The target is a NUMOD4 domain-containing protein from Eubacteriales.

Target sequence: MEIWKDIEGYEGDYQVSNLGRVKSYKFKKEEGAILKPHKSKREYFVVYLNKKCKRKTCKIHRLVAKAFIPNPSNKELVNHIDGDKLNNKVSNLEWNTHGENIRHALEHGLIKHPKGSKNKLSKEVICITTNQVFGGIREAERITGIDGSGITKCCKGIWKHSGVINGKKAIWMYYEDYKSMWMHD

Starting minibinder sequence: MDPDEFQYRVSNMKDAEEMFRLAERFIAELRSEGRYDEALEAREGAMDILEESGLPGAERFAARLRRQ

Computed backbone of the complex, before any changes:
Amino acid sequence: MEIWKDIEGYEGDYQVSNLGRVKSYKFKKEEGAILKPHKSKREYFVVYLNKKCKRKTCKIHRLVAKAFIPNPSNKELVNHIDGDKLNNKVSNLEWNTHGENIRHALEHGLIKHPKGSKNKLSKEVICITTNQVFGGIREAERITGIDGSGITKCCKGIWKHSGVINGKKAIWMYYEDYKSMWMHD
Amino acid sequence: MDPDEFQYRVSNMKDAEEMFRLAERFIAELRSEGRYDEALEAREGAMDILEESGLPGAERFAARLRRQ
Repeated sequence: MEIWKDIEGYEGDYQVSNLGRVKSYKFKKEEGAILKPHKSKREYFVVYLNKKCKRKTCKIHRLVAKAFIPNPSNKELVNHIDGDKLNNKVSNLEWNTHGENIRHALEHGLIKHPKGSKNKLSKEVICITTNQVFGGIREAERITGIDGSGITKCCKGIWKHSGVINGKKAIWMYYEDYKSMWMHD
Repeated sequence: MDPDEFQYRVSNMKDAEEMFRLAERFIAELRSEGRYDEALEAREGAMDILEESGLPGAERFAARLRRQ
């Protein structure tokens, strides 16, 4: 059974159904006119709603969810449960956070895990003993063979040195900390 | 004609030239009445619908609307 509800902000002018249809009463006052959906650039179904001579592009799945699905946690996204962005039946929609939406997309093979190029261990480090700068702890470990956890302990001030290079105890700092020591002179 | 009715009719047409002619007439009517903001919106809306239609000649007719 198709159920129609007013669209918030457009009461009396437009309604949305639990099956994902949108109806205008602005020129066919009695029966209304079912609007033809259009595809957005991101392949969602949209309709154009007019108010005070302004045309607004509205995503149908959001119109359906706002009208029919309670959102007490004030979640920001509407997810298509079966992954079909054109299936706007209320039974196929749910409110999600950004994190929940990403997890669902991963589970359904819609996106791939990003590579961790922004790893926190990518902070630049310097070996003061050799005056060598590395792009991060992982790079320093690869090049020197010195354990990365030990390099980190040195950079955090827990150890004085970690490893030996050319017969000398290696002293490590985050490069930003090393530069800051110069600015006090 | 109501802007909603215009949009509804253009959206349901199956001939790009007919869509263009309806849009051209409606835009001219709006301009003649001093309703310039509505005329701009009608032009942009009709162009979007034409470009999304996939109909023969739709891009050419959308380009003609853009020049008006």

Every structure and effect described here is a computed prediction, with no measurements behind it.

## Mutant 1

What does Q7→L/S11→H/E38→D, spanning the binder's first and third helices, do to binding?

Result: It is expected to reduce affinity sharply. In the parent sequence, Q7 hydrogen-bonds to the backbone of target Y48, S11 grazes target K36 and H38, and E38 rests against target C53. The mutant cannot be placed reliably. Leucine's inability to form Q7's bond may contribute, but the substitutions are not separated.

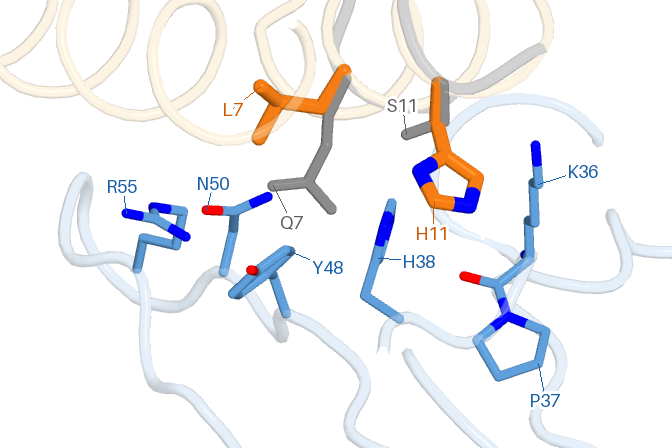
Q7→L/S11→H overlaid on the parent's pose, with old side chains gray, new ones orange, and target residues, including K36, H38 and Y48, blue. In every panel, a dashed line is a polar contact in that particular model; some don't hold up in repeat predictions, and the text doesn't count them.

## Mutant 2

How does D4→E, which lengthens an acidic side chain in binder helix 1, fare?

Result: The modelled interaction gets much weaker, and no dependable binding position emerges. D4 hydrogen-bonds to target Y14, S24 and N50 and forms a salt bridge with target K26. Glutamate keeps the charge, so this site probably demands a precise reach.

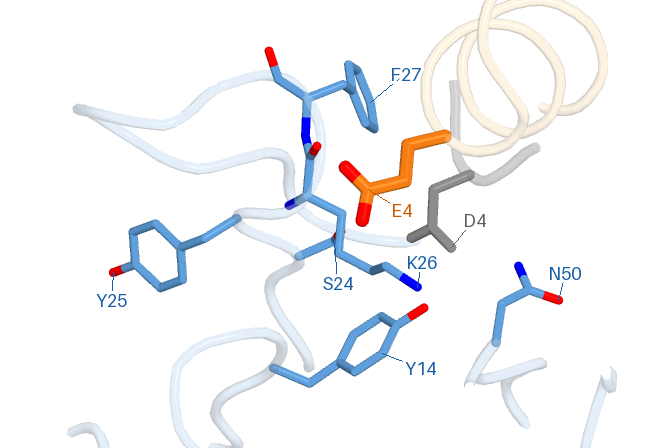
D4→E overlaid on the parent's pose, near target Y14, S24, K26 and N50.

## Mutant 3

What follows from the binder substitutions D2→Q/Q7→V/D48→E?

Result: They are expected to reduce affinity greatly. Beforehand, loop residue D2 brushes target K26, Q7 bonds to the target Y48 backbone, and D48 in helix 3 pairs with target R55. The mutant's placement is too uncertain for contacts to explain the loss.

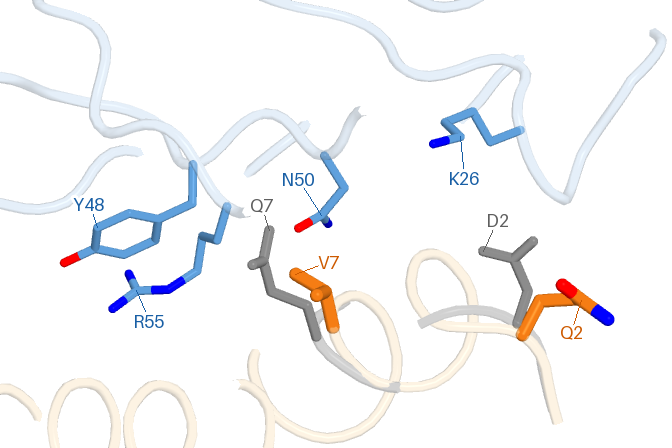
D2→Q/Q7→V superimposed on the parent's pose, with target K26, Y48, N50 and R55.

## Mutant 4

What happens when D4→G removes this binder side chain?

Result: The modelled interaction becomes far weaker, with no clear docking arrangement. Glycine cannot supply aspartate's bonds to target Y14, S24, K26 and N50, and it may also loosen helix 1.

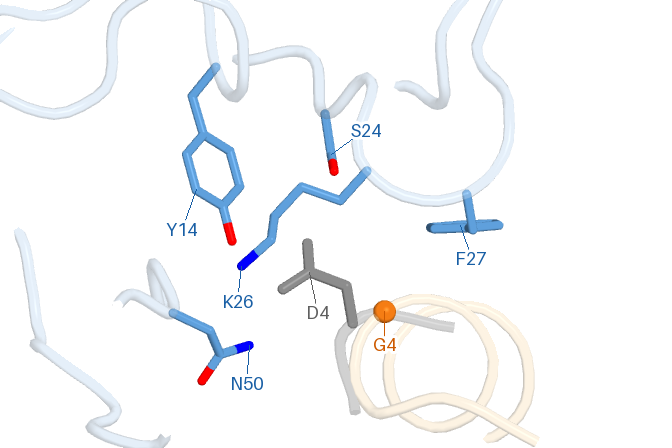
D4→G set on the parent's pose, beside target Y14, S24, K26 and N50.

## Mutant 5

How does E41→M, trading a charge for a flexible nonpolar chain in binder helix 3, affect binding?

Result: It is expected to enhance affinity, and M41 enters the parent sequence. E41 hydrogen-bonds to the backbone of target R55, whereas methionine lies against target C53 and K54. This packing apparently outweighs both that bond and the lost contacts of binder D4, Q7 and E38 with target Y14, Y48 and C53, respectively.

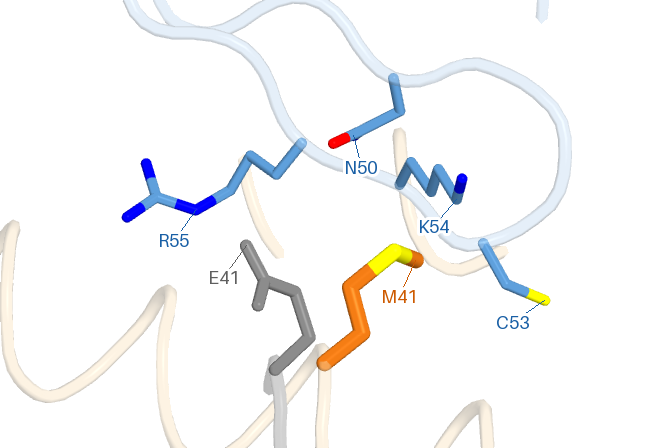
E41→M beside target C53, K54 and R55.

## Mutant 6

What does E52→L, farther along the same binder helix, do?

Result: The modelled interaction gets weaker. Both side chains only skim target H38, K39 and Y48, so the contacts offer no clear explanation.

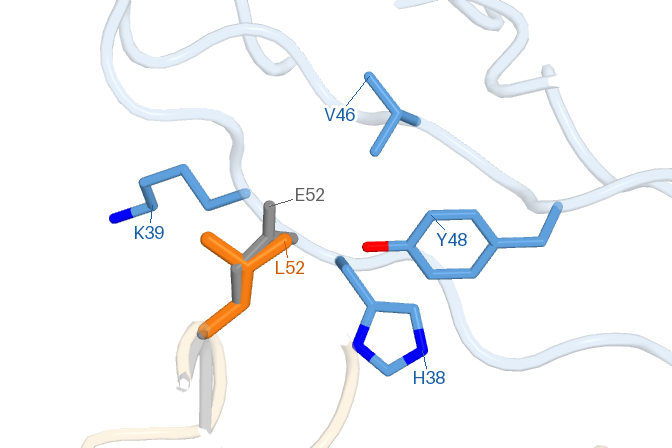
E52→L near target H38, K39 and Y48.

## Mutant 7

How does the binder respond to E5→Y/M41→Y/D48→V?

Result: The combination is expected to reduce affinity. Binder Y5 still meets target F27, and Y41 contacts target K54 and R55 instead of C53 and K54. V48 gives up aspartate's packing against target Y48 and R55 and its salt bridge to R55. Binder D4, Q7 and S11 also lose polar interactions, despite added packing by D4 and E38. These polar losses plausibly matter, though no single substitution can be blamed.

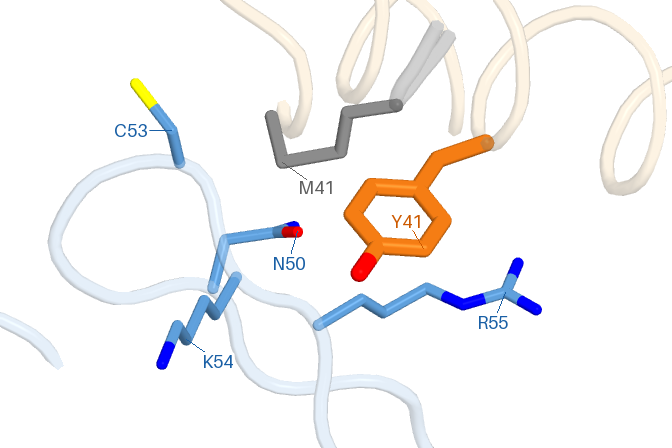
M41→Y with target C53, K54 and R55.

## Mutant 8

What comes of D2→N, which neutralizes a charge in the binder's opening loop?

Result: The modelled interaction gets stronger, so N2 joins M41 in the parent sequence. Where D2 leans on target F27, asparagine hydrogen-bonds to the backbone of target K26. Its amide can donate a hydrogen bond, unlike aspartate, which may explain the gain even as binder D4 loses contact with F27.

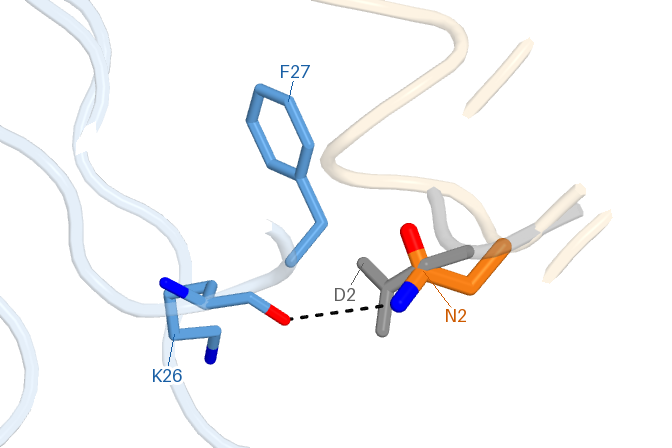
D2→N next to target K26 and F27.

## Mutant 9

What is the effect of P3→V/L40→R/E52→L, in binder helices 1 and 3?

Result: It is expected to enhance affinity greatly, and all three substitutions pass into the parent sequence. Neither P3 nor L40 touches the target consistently. Now V3 grazes target N50, and the long R40 side chain hydrogen-bonds to the target C53 backbone. L52 settles against target H38 and S40, which E52 only brushes. Binder E44 gains packing on target R55 as D48 loses it, while Q7's backbone bond and M41's contact with target K54 disappear.

Since E52→L alone is unfavorable in mutant 6, leucine may depend on its context, or the other substitutions may offset its cost.

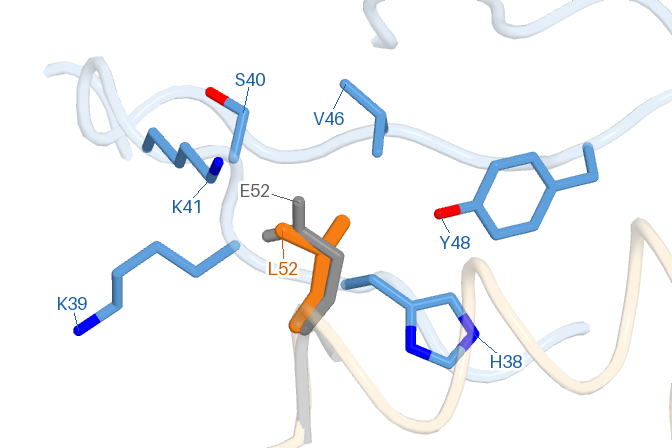
E52→L among target H38, K39, S40 and Y48.

## Mutant 10

Where does D4→F/E44→Q/L52→V leave the binder?

Result: The modelled interaction gets far weaker, and the binder moves to another site. F4 exchanges aspartate's contacts with target Y14, K26 and N50 for Y175, K179 and W182. Binder position 44 shifts from target R55 to E76 and T97, and position 52 from target H38 and S40 to T130 and Q132. Losing D4 is a likely contributor, given mutants 2 and 4, but it is not isolated here.

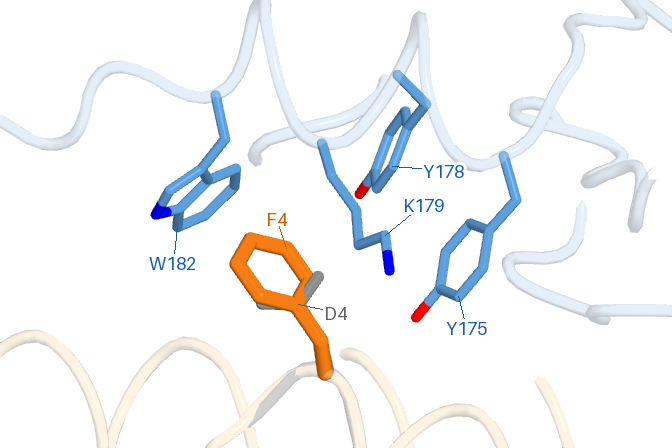
D4→F with the parent binder overlaid on the new pose, near target Y175, K179 and W182.

## Mutant 11

What does S11→D/M19→R/G45→A, one substitution in each binder helix, bring?

Result: It is expected to reduce affinity substantially. D11 keeps serine's hydrogen bond to target H38 and adds contact with target K36. M19 has no lasting target contact, but R19 puts a positive charge near that same lysine. A45 presses on target R55, which glycine hardly reaches, while binder E44 and L52 lose contact with target R55 and S40, respectively. Charge repulsion and crowding are both plausible causes.

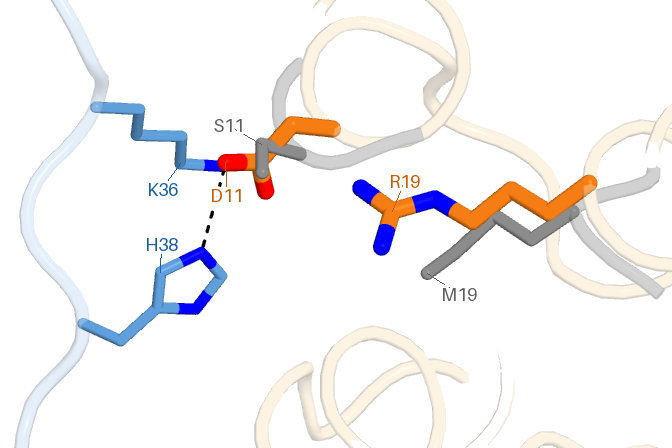
S11→D/M19→R near target K36 and H38.

## Mutant 12

How does D37→I, placing a branched hydrophobic residue in binder helix 3, compare?

Result: The modelled interaction is essentially unchanged, and the parent sequence keeps D37. Either residue rests against target C53, suggesting that this contact does not depend on charge.

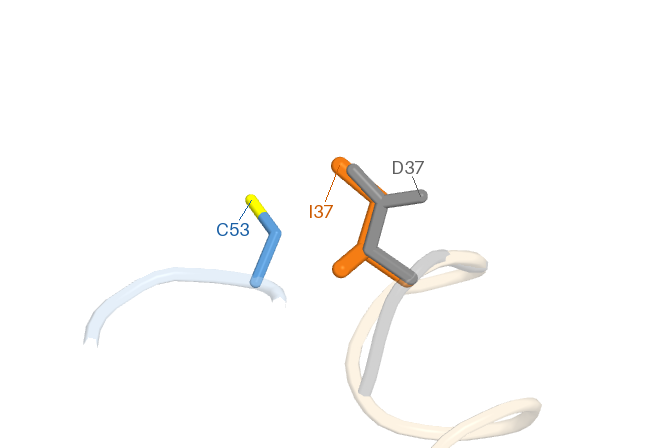
D37→I beside target C53.

## Mutant 13

What happens with D4→Y, which gives the binder an aromatic ring bearing a hydroxyl?

Result: This is expected to reduce affinity severely, and no trustworthy placement is found. Tyrosine can hydrogen-bond, but probably cannot reproduce the compact fit of aspartate among target Y14, K26 and N50.

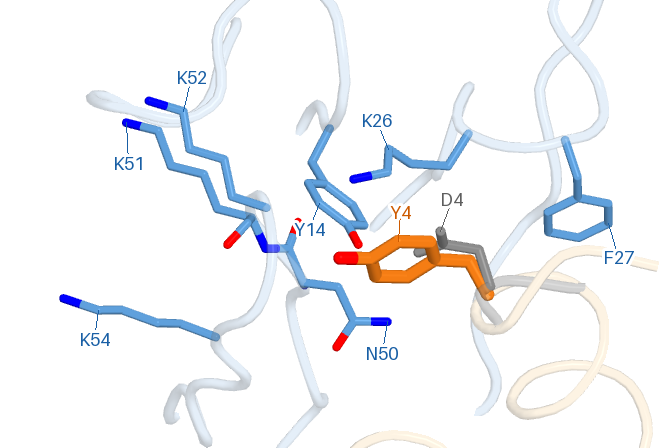
D4→Y superimposed on the parent's pose, among target Y14, K26, F27 and N50.

## Mutant 14

How does D48→Y in binder helix 3 turn out?

Result: The modelled interaction gets weaker. The new tyrosine lies against target R55, but the salt bridge to that arginine and the contact with target Y48 are gone. Binder M41 regains target K54, while binder E44 and L52 lose some packing. Charge pairing seems to suit this position better than aromatic bulk.

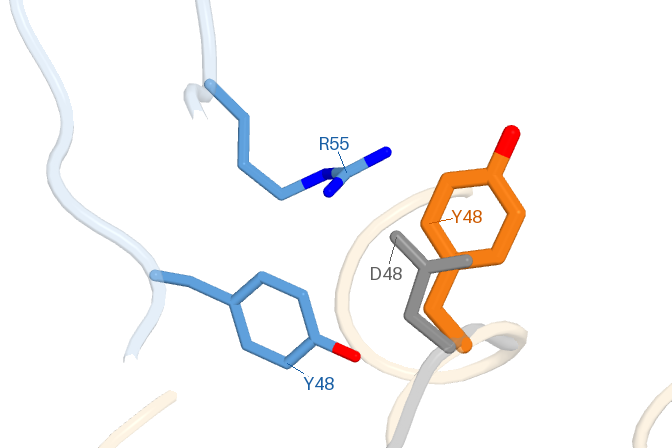
Binder D48→Y with target Y48 and R55.

## Mutant 15

What does D37→I/R40→L/L52→E, all along binder helix 3, do?

Result: It is expected to reduce affinity markedly. I37 still touches target C53, but L40 loses arginine's bond to that residue's backbone, and E52 only skims the target H38 and S40 patch that leucine covers. Binder M41 and E44 also lose contact with target R55. Because D37→I alone changes little, the loss probably comes from position 40, position 52 or both.

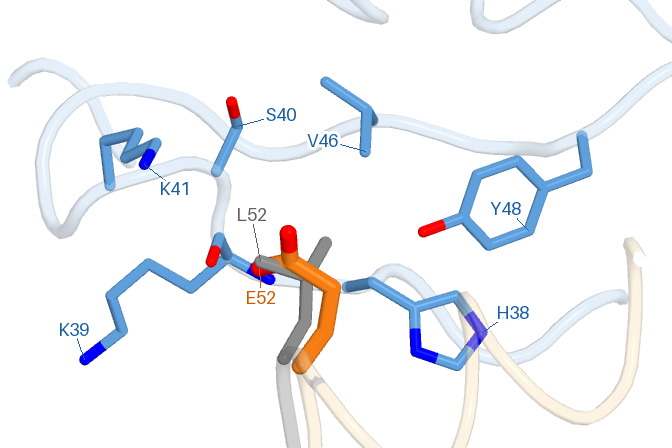
L52→E near target H38, S40 and Y48.

## What the target favors

The best design overall is mutant 9, carrying D2→N/P3→V/L40→R/E41→M/E52→L. Its interface is confidently predicted, and its modelled interaction is much stronger than that of the starting binder.

Final sequence: MNVDEFQYRVSNMKDAEEMFRLAERFIAELRSEGRYDEARMAREGAMDILELSGLPGAERFAARLRRQ

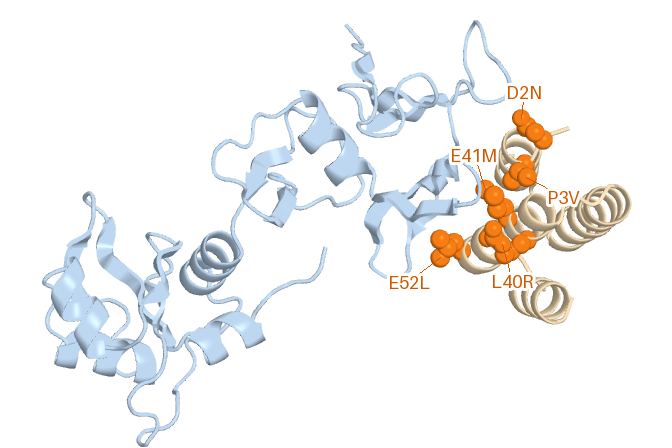
The final complex, with the target pale blue, the binder pale orange and side chains that differ from the start as orange spheres.

At the binder's N-terminal end, the predictions favor a short aspartate at position 4, facing target Y14, K26 and N50, and an asparagine at position 2 for the target K26 backbone. Binder E5 and Y8 cover target F27, while Q7 hydrogen-bonds to target N50 and R55, and S11 to target H38, though none of these is varied alone.

In helix 3, they favor methionine at 41 against target N50, C53 and R55, and aspartate at 48 to pair with R55, beside binder I49 on target H38 and Y48. Binder R40, bonding to the target C53 backbone, and L52, on target H38 and S40, are favored together, with their separate shares unresolved. Position 37 accepts either aspartate or isoleucine.

The predictions argue against replacing binder D4, even with glutamate, and against giving up the D48 salt bridge. More tentatively, they disfavor a positive charge near target K36 and added bulk at binder position 45.